The target is a barstar (barnase inhibitor) domain-containing protein from a Bacteroidales bacterium, and the sequence shown may be just one domain of it. The binder is a nanobody of 117 residues.

Target sequence: MIFEIRREILGCELQNYDKRKTRFVFIGPDLTDKHSLLKIISDELGFPDYFGFNWDALDECLRDLHWLTENYVVFVINEKNRILSKEPIGQKNVFFSCLNDASDFWDNINDALESRALLSDLVFDVYYVED

Starting nanobody: QVQLQESGGGLVQAGGSLRLSCAASGSTSSIRHMGWYRQAPGKQRELVAVIGNVATNYADSVKGRFTISRDNAKNTVYLQMDSLRPEDTAVYYCNAQIISTTRIDYWGQGTQVTVSS

The predicted pose of the binder on its target:
Amino acid sequence: MIFEIRREILGCELQNYDKRKTRFVFIGPDLTDKHSLLKIISDELGFPDYFGFNWDALDECLRDLHWLTENYVVFVINEKNRILSKEPIGQKNVFFSCLNDASDFWDNINDALESRALLSDLVFDVYYVED
Amino acid sequence: QVQLQESGGGLVQAGGSLRLSCAASGSTSSIRHMGWYRQAPGKQRELVAVIGNVATNYADSVKGRFTISRDNAKNTVYLQMDSLRPEDTAVYYCNAQIISTTRIDYWGQGTQVTVSS
Repeated sequence: MIFEIRREILGCELQNYDKRKTRFVFIGPDLTDKHSLLKIISDELGFPDYFGFNWDALDECLRDLHWLTENYVVFVINEKNRILSKEPIGQKNVFFSCLNDASDFWDNINDALESRALLSDLVFDVYYVED
Repeated sequence: QVQLQESGGGLVQAGGSLRLSCAASGSTSSIRHMGWYRQAPGKQRELVAVIGNVATNYADSVKGRFTISRDNAKNTVYLQMDSLRPEDTAVYYCNAQIISTTRIDYWGQGTQVTVSS
């Protein structure tokens, strides 16, 4: 699920996640280039060694996540207009599309089920923090 | 077990307003977020608005016109719909997601909203 939230109330919103079952990925304006951003995401989410450090590879890995044991993936995006500051503006929009598409994918993963068990119980939440 | 009961649907003129309510009952302490979805005939169900503890989000088509709010004391979520358009005509469904050892979604029966031109 995708959310917009003020910084002063972020802690209140996140307090109910079980930290033992949740992977938090904090993204902020210190991540100025594409490789640094993809490296942090890869490290925090344990991407396979074949991860290609490009947007298509990110999209595929965010729709997979089968190697995770946690049920919750939570991205917290601080100051979204200031991340990837060394990259063209179009790169930032591709990144956000990857996150939003992943969130929509996991939200709808079980919608095609008629009378079967869940395909996945993974929750993919994205918080865009407003100043 | 969570039960969701929608109310407040009906027929309204374009430019008018409606307020939908969704009362949650049963094991409500595990609800992480609640939302409103809508489905027009022959279309896919789409997200309208969602609320977590306090965080909200809206579909682009309803931003500035619709407001989601939550009354935790009543376990009730509201959708205030202003400046209604014929395109908002749909069945509106309440949804609640339980976050526990398994992901569980609960759905209401839906309430019809019809906006006449």

Both chains are numbered sequentially, without antibody numbering conventions. All structures and effects described here come from computational prediction, and none has been measured.

The site has two neighbouring parts. One combines the target's first strand, M1 to I5, with a helix bearing I9, C12, E13 and N16, and the starting nanobody meets it mainly with CDR2. The other, met by CDR3, includes the target's Y72, W106, D107 and the stretch from D121 to V123. Each variant is made from the best design so far and compared with it, beginning with the starting nanobody.

Problem: In the computational model, does R103->N in CDR3 tighten or loosen the complex?

Solution: It loosens the modelled complex greatly. The binder's R103 hydrogen-bonds to the backbone of the target's W106 and D107 and lies against D107, D121 and V123. With asparagine, the nanobody can no longer be placed reliably. A short, neutral side chain probably lacks both the reach and the charge that suit this acidic patch.

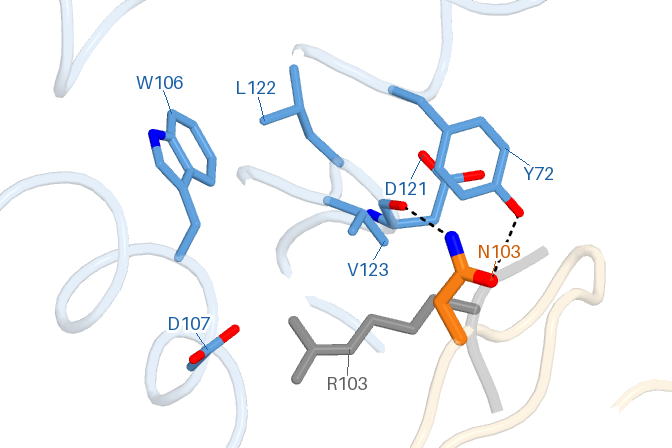
R103->N is shown near the target's W106, D107, D121 and V123, with the old side chain in gray, the new one in orange and target residues in blue. In every panel, a dashed line is a polar contact in that particular model; some don't hold up in repeat predictions, and the text doesn't count them.

Problem: How is the R103->T variant predicted to fare against the best design so far?

Solution: It fares worse, and its position on the target is uncertain. Threonine has a hydroxyl group, but it sits close to the binder's own backbone, probably too far away to replace arginine's bonds to the target's W106 and D107.

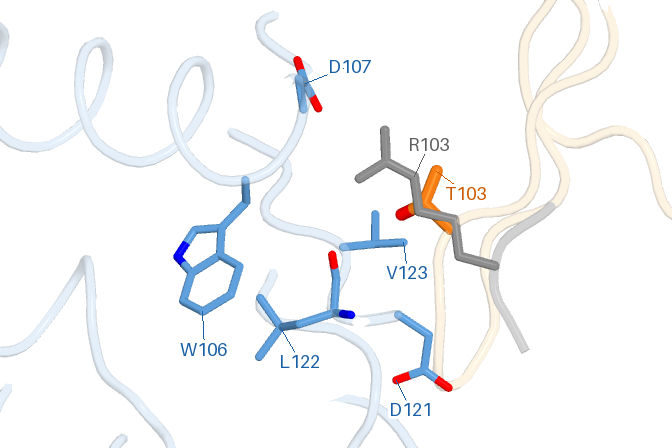
The R103->T variant is overlaid on the earlier design's pose, beside the target's W106, D107, D121 and V123.

Problem: Would G52->I in CDR2 disrupt binding to the target?

Solution: Yes, binding is predicted to weaken. The binder's G52 only grazes the target's F3 and E13, and the isoleucine variant yields no dependable arrangement to inspect. One possibility is that a nonpolar side chain branching close to the backbone fits badly beside the charged E13.

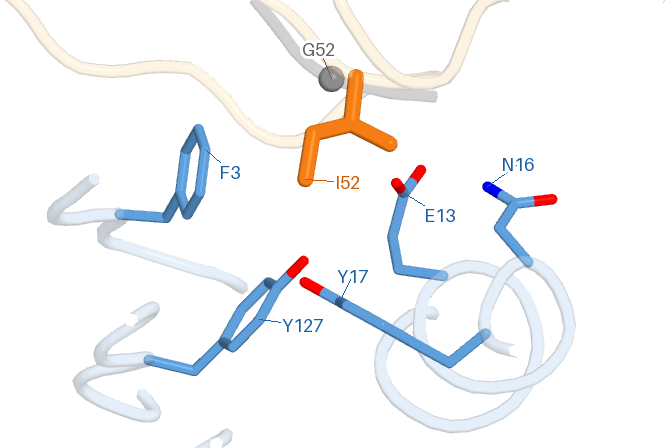
G52->I is shown with the target's F3, E13, N16, Y17 and Y127.

Problem: Should the R103->G variant be considered a downgrade from the best design so far?

Solution: Yes, the model makes it a large downgrade and settles on no clear binding mode. Glycine removes the whole side chain that reaches the target's W106 and D107. Together with asparagine and threonine, it suggests that this position needs length, positive charge or both.

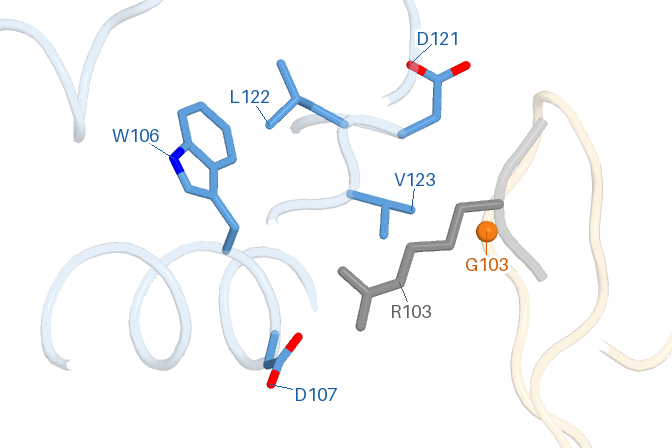
R103->G is shown opposite the target's W106, D107, D121, L122 and V123.

Problem: Which way does the predicted affinity move with T102->Y in CDR3?

Solution: It stays about where it is. The binder's T102 makes only glancing contact with the target's D121, whereas tyrosine rests against the target's L118. Meanwhile, the backbone hydrogen bond from the binder's S100 to the target's Y72 disappears. The gain and loss may cancel, and the starting design stays in place.

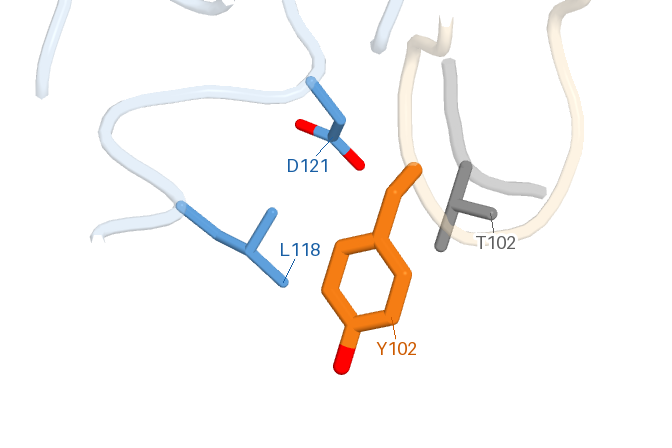
T102->Y is shown with the target's L118 and D121.

Problem: Does G52->R tighten or loosen the modelled complex?

Solution: It tightens the modelled complex. Where glycine hardly reaches the target, arginine lies along F3, E13, N16 and Y17, forms a salt bridge with E13 and hydrogen-bonds to that residue's backbone. Unlike isoleucine, it is flexible and ends in a positive charge, which plausibly lets it fill the space while pairing with the glutamate.

The surrounding contacts shift too. The binder's R32 now meets the target's V123, and the binder's N53 meets N16. Lost are the packing of the binder's H33 on F3 and the backbone hydrogen bonds from its N53 to E13 and its S100 to Y72. G52->R is carried forward.

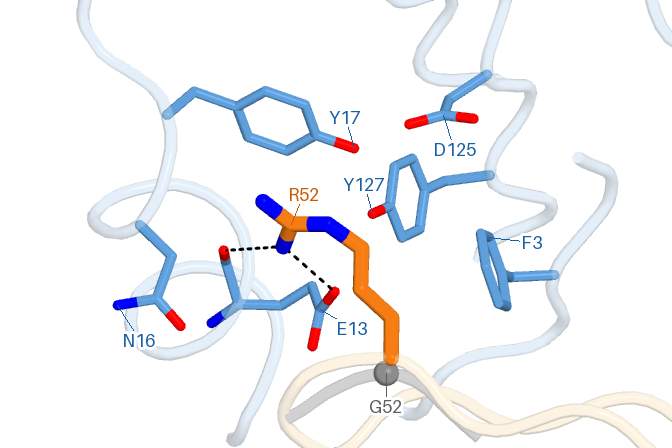
G52->R is shown among the target's F3, E13, N16, Y17, D125 and Y127.

Problem: With R52 in place, how does the R103->K variant fare in the prediction?

Solution: It fares far worse. In the best design so far, R103 hydrogen-bonds to the backbone of the target's W106, D107 and L122 and packs against D107. Lysine keeps only the bond to W106. The binder's R52 also rearranges, giving up its bonds to the target's E13 and its packing on Y17 for hydrogen bonds to Y17 and Y127 and a salt bridge with D125. Keeping the charge is apparently not enough in this design, perhaps because both loops sit differently.

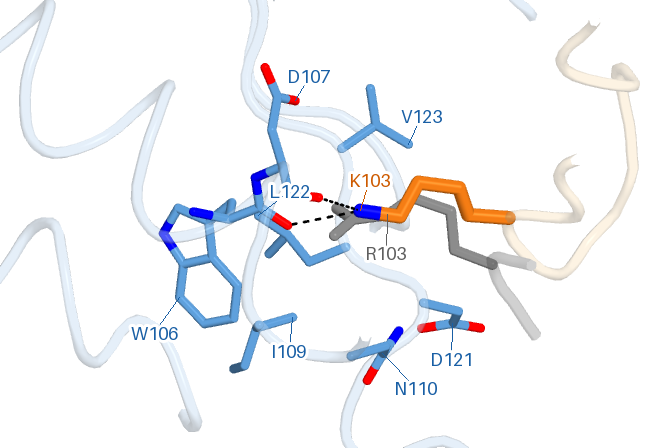
R103->K is shown with the target's W106, D107, N110, D121 and L122.

Problem: Would N53->L in CDR2 disrupt binding to the target?

Solution: No, it enhances predicted binding. The binder's N53 hydrogen-bonds to the backbone of the target's C12 and touches N16. Leucine gives up that bond and lies against both E13 and N16. Even polar residues offer methylene groups to pack against, so covering more of this helix may be worth more than the lost bond. N53->L joins G52->R in the best design so far.

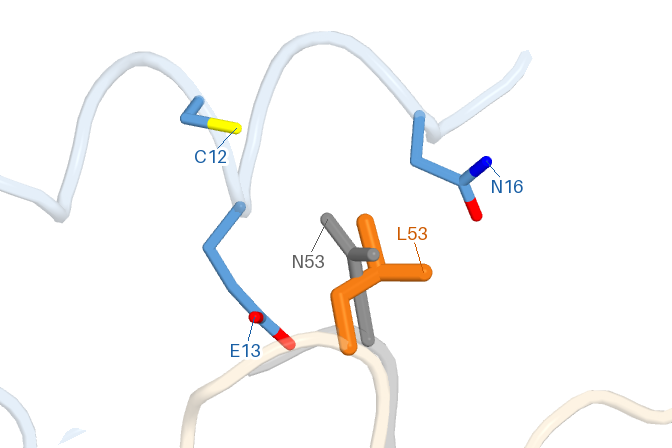
N53->L is shown beside the target's C12, E13 and N16.

Problem: Does the A55->R substitution in CDR2 count as a downgrade?

Solution: Yes, it is a severe downgrade in the model, which finds no trustworthy placement for the variant. The binder's A55 nestles among the target's F3, I5, E13 and Y127, with its backbone hydrogen-bonded to E13. This snug, largely hydrophobic pocket suits a methyl group and probably cannot hold a long, charged side chain.

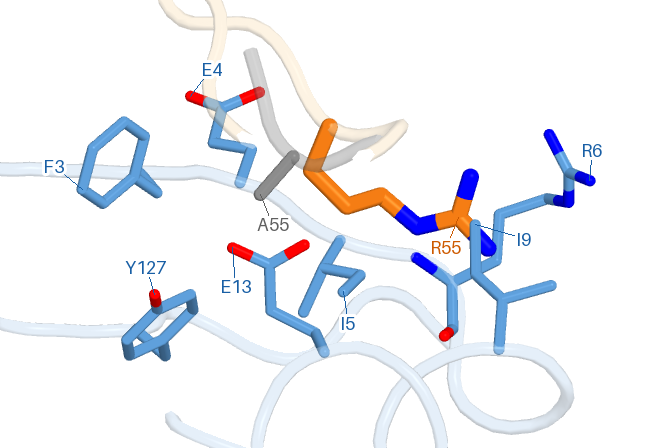
The A55->R variant is superimposed on the earlier design's pose, near the target's F3, I5, I9, E13 and Y127.

Problem: In the design carrying both R52 and L53, which direction does the predicted affinity move with R103->K?

Solution: It moves upward. Here R103 hydrogen-bonds to the backbone of the target's W106 and L122 and rests on D107. Lysine keeps both bonds, adds one from its own backbone to the target's N110, and packs against D121 and L122 in place of D107.

The same substitution does far worse when position 53 is asparagine, and that is the only sequence difference between the two lysine variants. Leucine may seat the nanobody in a way that suits lysine, although the contacts do not show how. R103->K is carried forward.

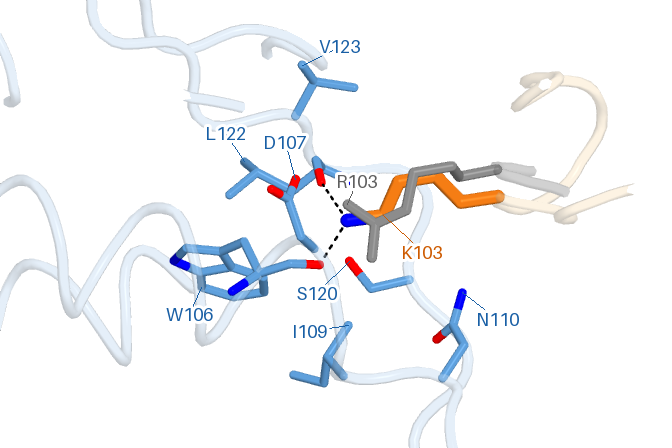
R103->K is shown in the L53 design, with the target's W106, D107, N110, S120 and L122.

Problem: According to the model, does V54->W in CDR2 tighten or loosen the complex?

Solution: Neither; the predicted strength is essentially unchanged. The binder's V54 packs against the target's I9 and E13 and makes a backbone hydrogen bond to E13. Tryptophan preserves all this and also reaches C12, while the backbone of the binder's L53 gains a bond to E13. There seems to be room for extra bulk but little reward for it, so valine stays.

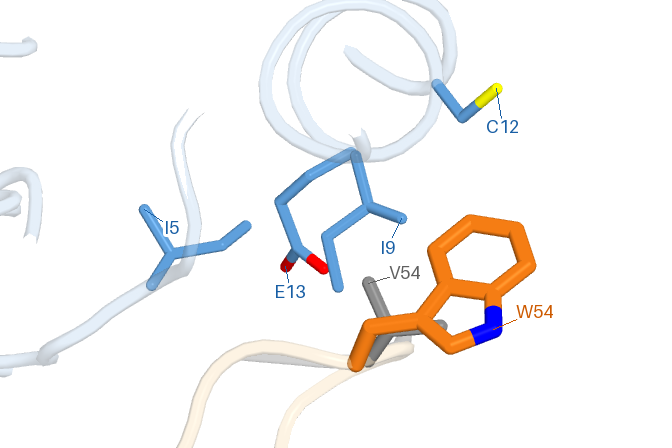
V54->W is shown against the target's I5, I9, C12 and E13.

Problem: How is the I98->V variant, changed in CDR3, expected to fare against the best design so far?

Solution: It fares about equally. Neither side chain is in lasting contact with the target, which may be why removing a methyl group matters little. The salt bridge between the binder's R32 and the target's D107 is lost without evident cost. I98 is retained.

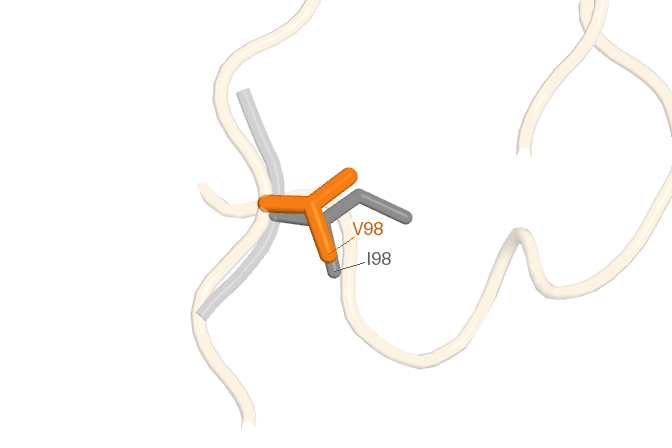
I98->V is shown with no target residue near enough to be drawn.

Problem: Would V54->G disrupt binding to the target?

Solution: Yes, predicted binding is badly disrupted, and the nanobody's placement becomes unreliable. Glycine has no side chain to cover the target's I9. It may also make the loop too flexible to hold its backbone bonds to E13.

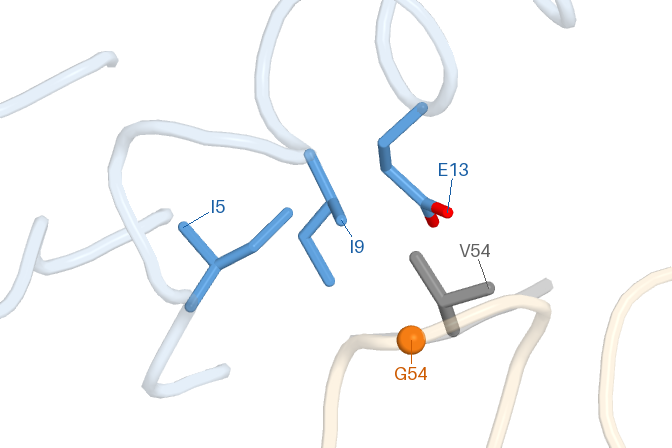
V54->G is shown facing the target's I5, I9 and E13.

Problem: Is the V54->I variant a downgrade in the model?

Solution: No, it is essentially a lateral move. Isoleucine keeps valine's packing on the target's I9 and the backbone bond to E13, though it no longer packs against E13. Valine, isoleucine and tryptophan all cover I9, which suggests that this matters more than exact size. V54 remains.

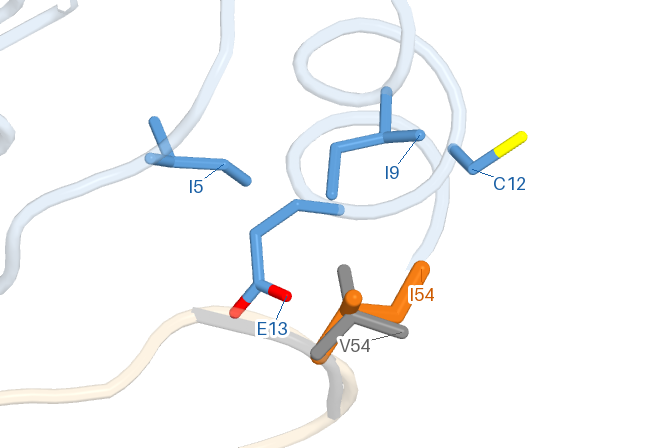
V54->I is shown beside the target's I5, I9, C12 and E13.

Problem: Where does the computed affinity go with V50->N in CDR2?

Solution: It goes sharply downward. The binder's V50 sits against the target's M1 and F3, while asparagine touches only M1. Losing the contact with the aromatic ring and putting a polar amide on a hydrophobic surface probably both contribute. The substitution is dropped.

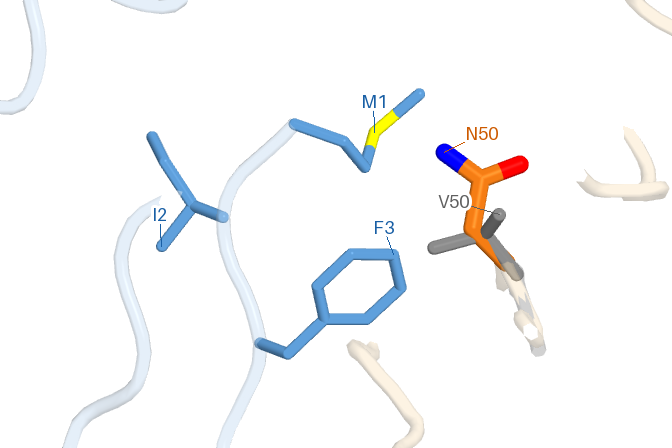
V50->N is shown with the target's M1, I2 and F3.

Problem: Does L53->E tighten or loosen the predicted complex?

Solution: Neither, to any clear degree. Like leucine, glutamate packs against the target's E13 and N16. It adds a hydrogen bond to N16 and one from its backbone to E13, while the binder's R52 stops packing on N16. Since an acid is tolerated, this position does not seem to demand a hydrophobic residue. L53 is kept.

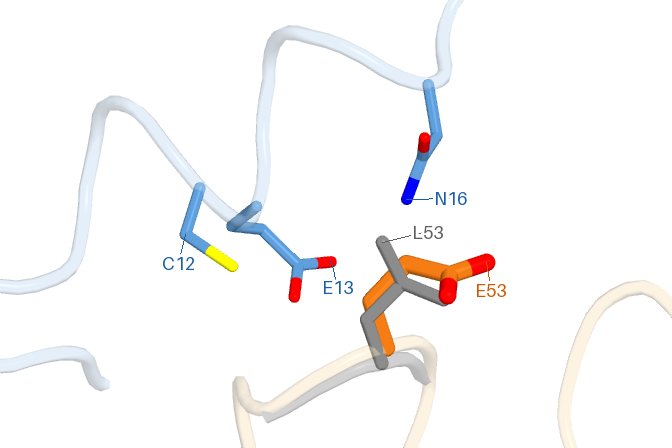
L53->E is shown next to the target's C12, E13 and N16.

Problem: How does the modelled L53->I variant compare with the best design so far?

Solution: It fares about the same, so leucine stays. Isoleucine lies against the target's E13 and N16 and adds a backbone hydrogen bond to E13 without clear benefit. Leucine, glutamate and isoleucine share this packing, which may explain their similar results.

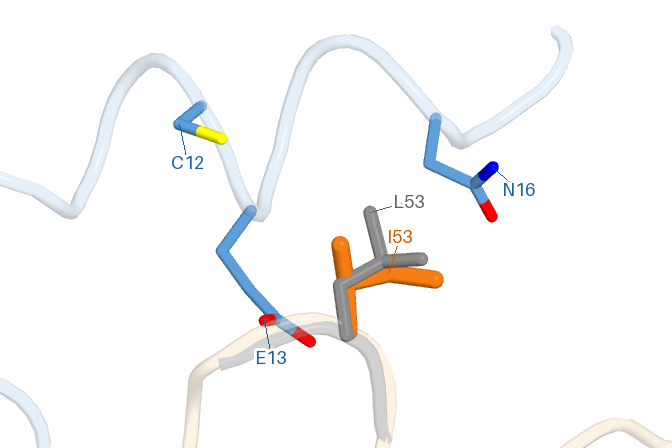
L53->I is shown alongside the target's C12, E13 and N16.

The best design overall carries G52->R, N53->L and R103->K. It is predicted to bind far better than the starting nanobody, and its interface is modelled with confidence.

Final nanobody: QVQLQESGGGLVQAGGSLRLSCAASGSTSSIRHMGWYRQAPGKQRELVAVIRLVATNYADSVKGRFTISRDNAKNTVYLQMDSLRPEDTAVYYCNAQIISTTKIDYWGQGTQVTVSS

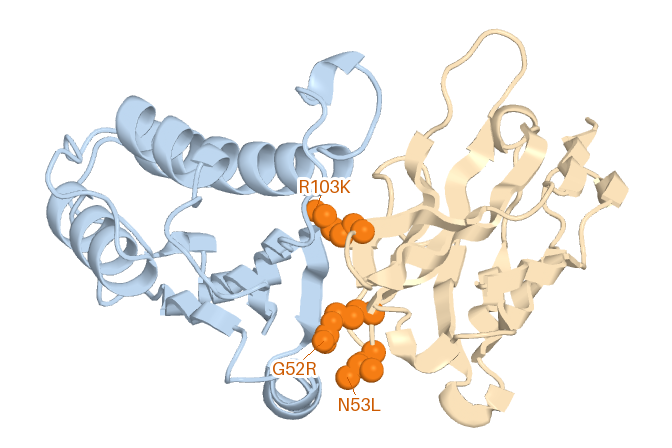
The whole final complex is shown with the target in pale blue, the binder in pale orange and the side chains that differ from the start as orange spheres.

Against this target, the predictions favor a CDR2 that fits closely over the first strand and the adjoining helix. They favor a hydrophobic side chain at binder position 50 for the target's M1 and F3, and arginine at 52 to span F3, N16 and Y17 while pairing with E13. Position 53 does well with a side chain that covers E13 and N16, whether leucine, isoleucine or glutamate. Position 54 calls for a hydrophobic group over I9, with valine sufficient, and alanine suits the pocket at 55. The binder's T56 and N57, never varied here, add hydrogen bonds to the backbone of the target's E4 and I2.

In CDR3, the predictions favor a long, positively charged side chain at 103 that reaches the backbone of the target's W106 and L122. Lysine beats arginine with L53 present but does far worse with N53, so that choice needs checking in each design. Positions 98 and 102 tolerate the substitutions tried without gaining from them. The predictions argue against asparagine at 50, isoleucine at 52, glycine at 54, arginine at 55, and short, uncharged residues at 103.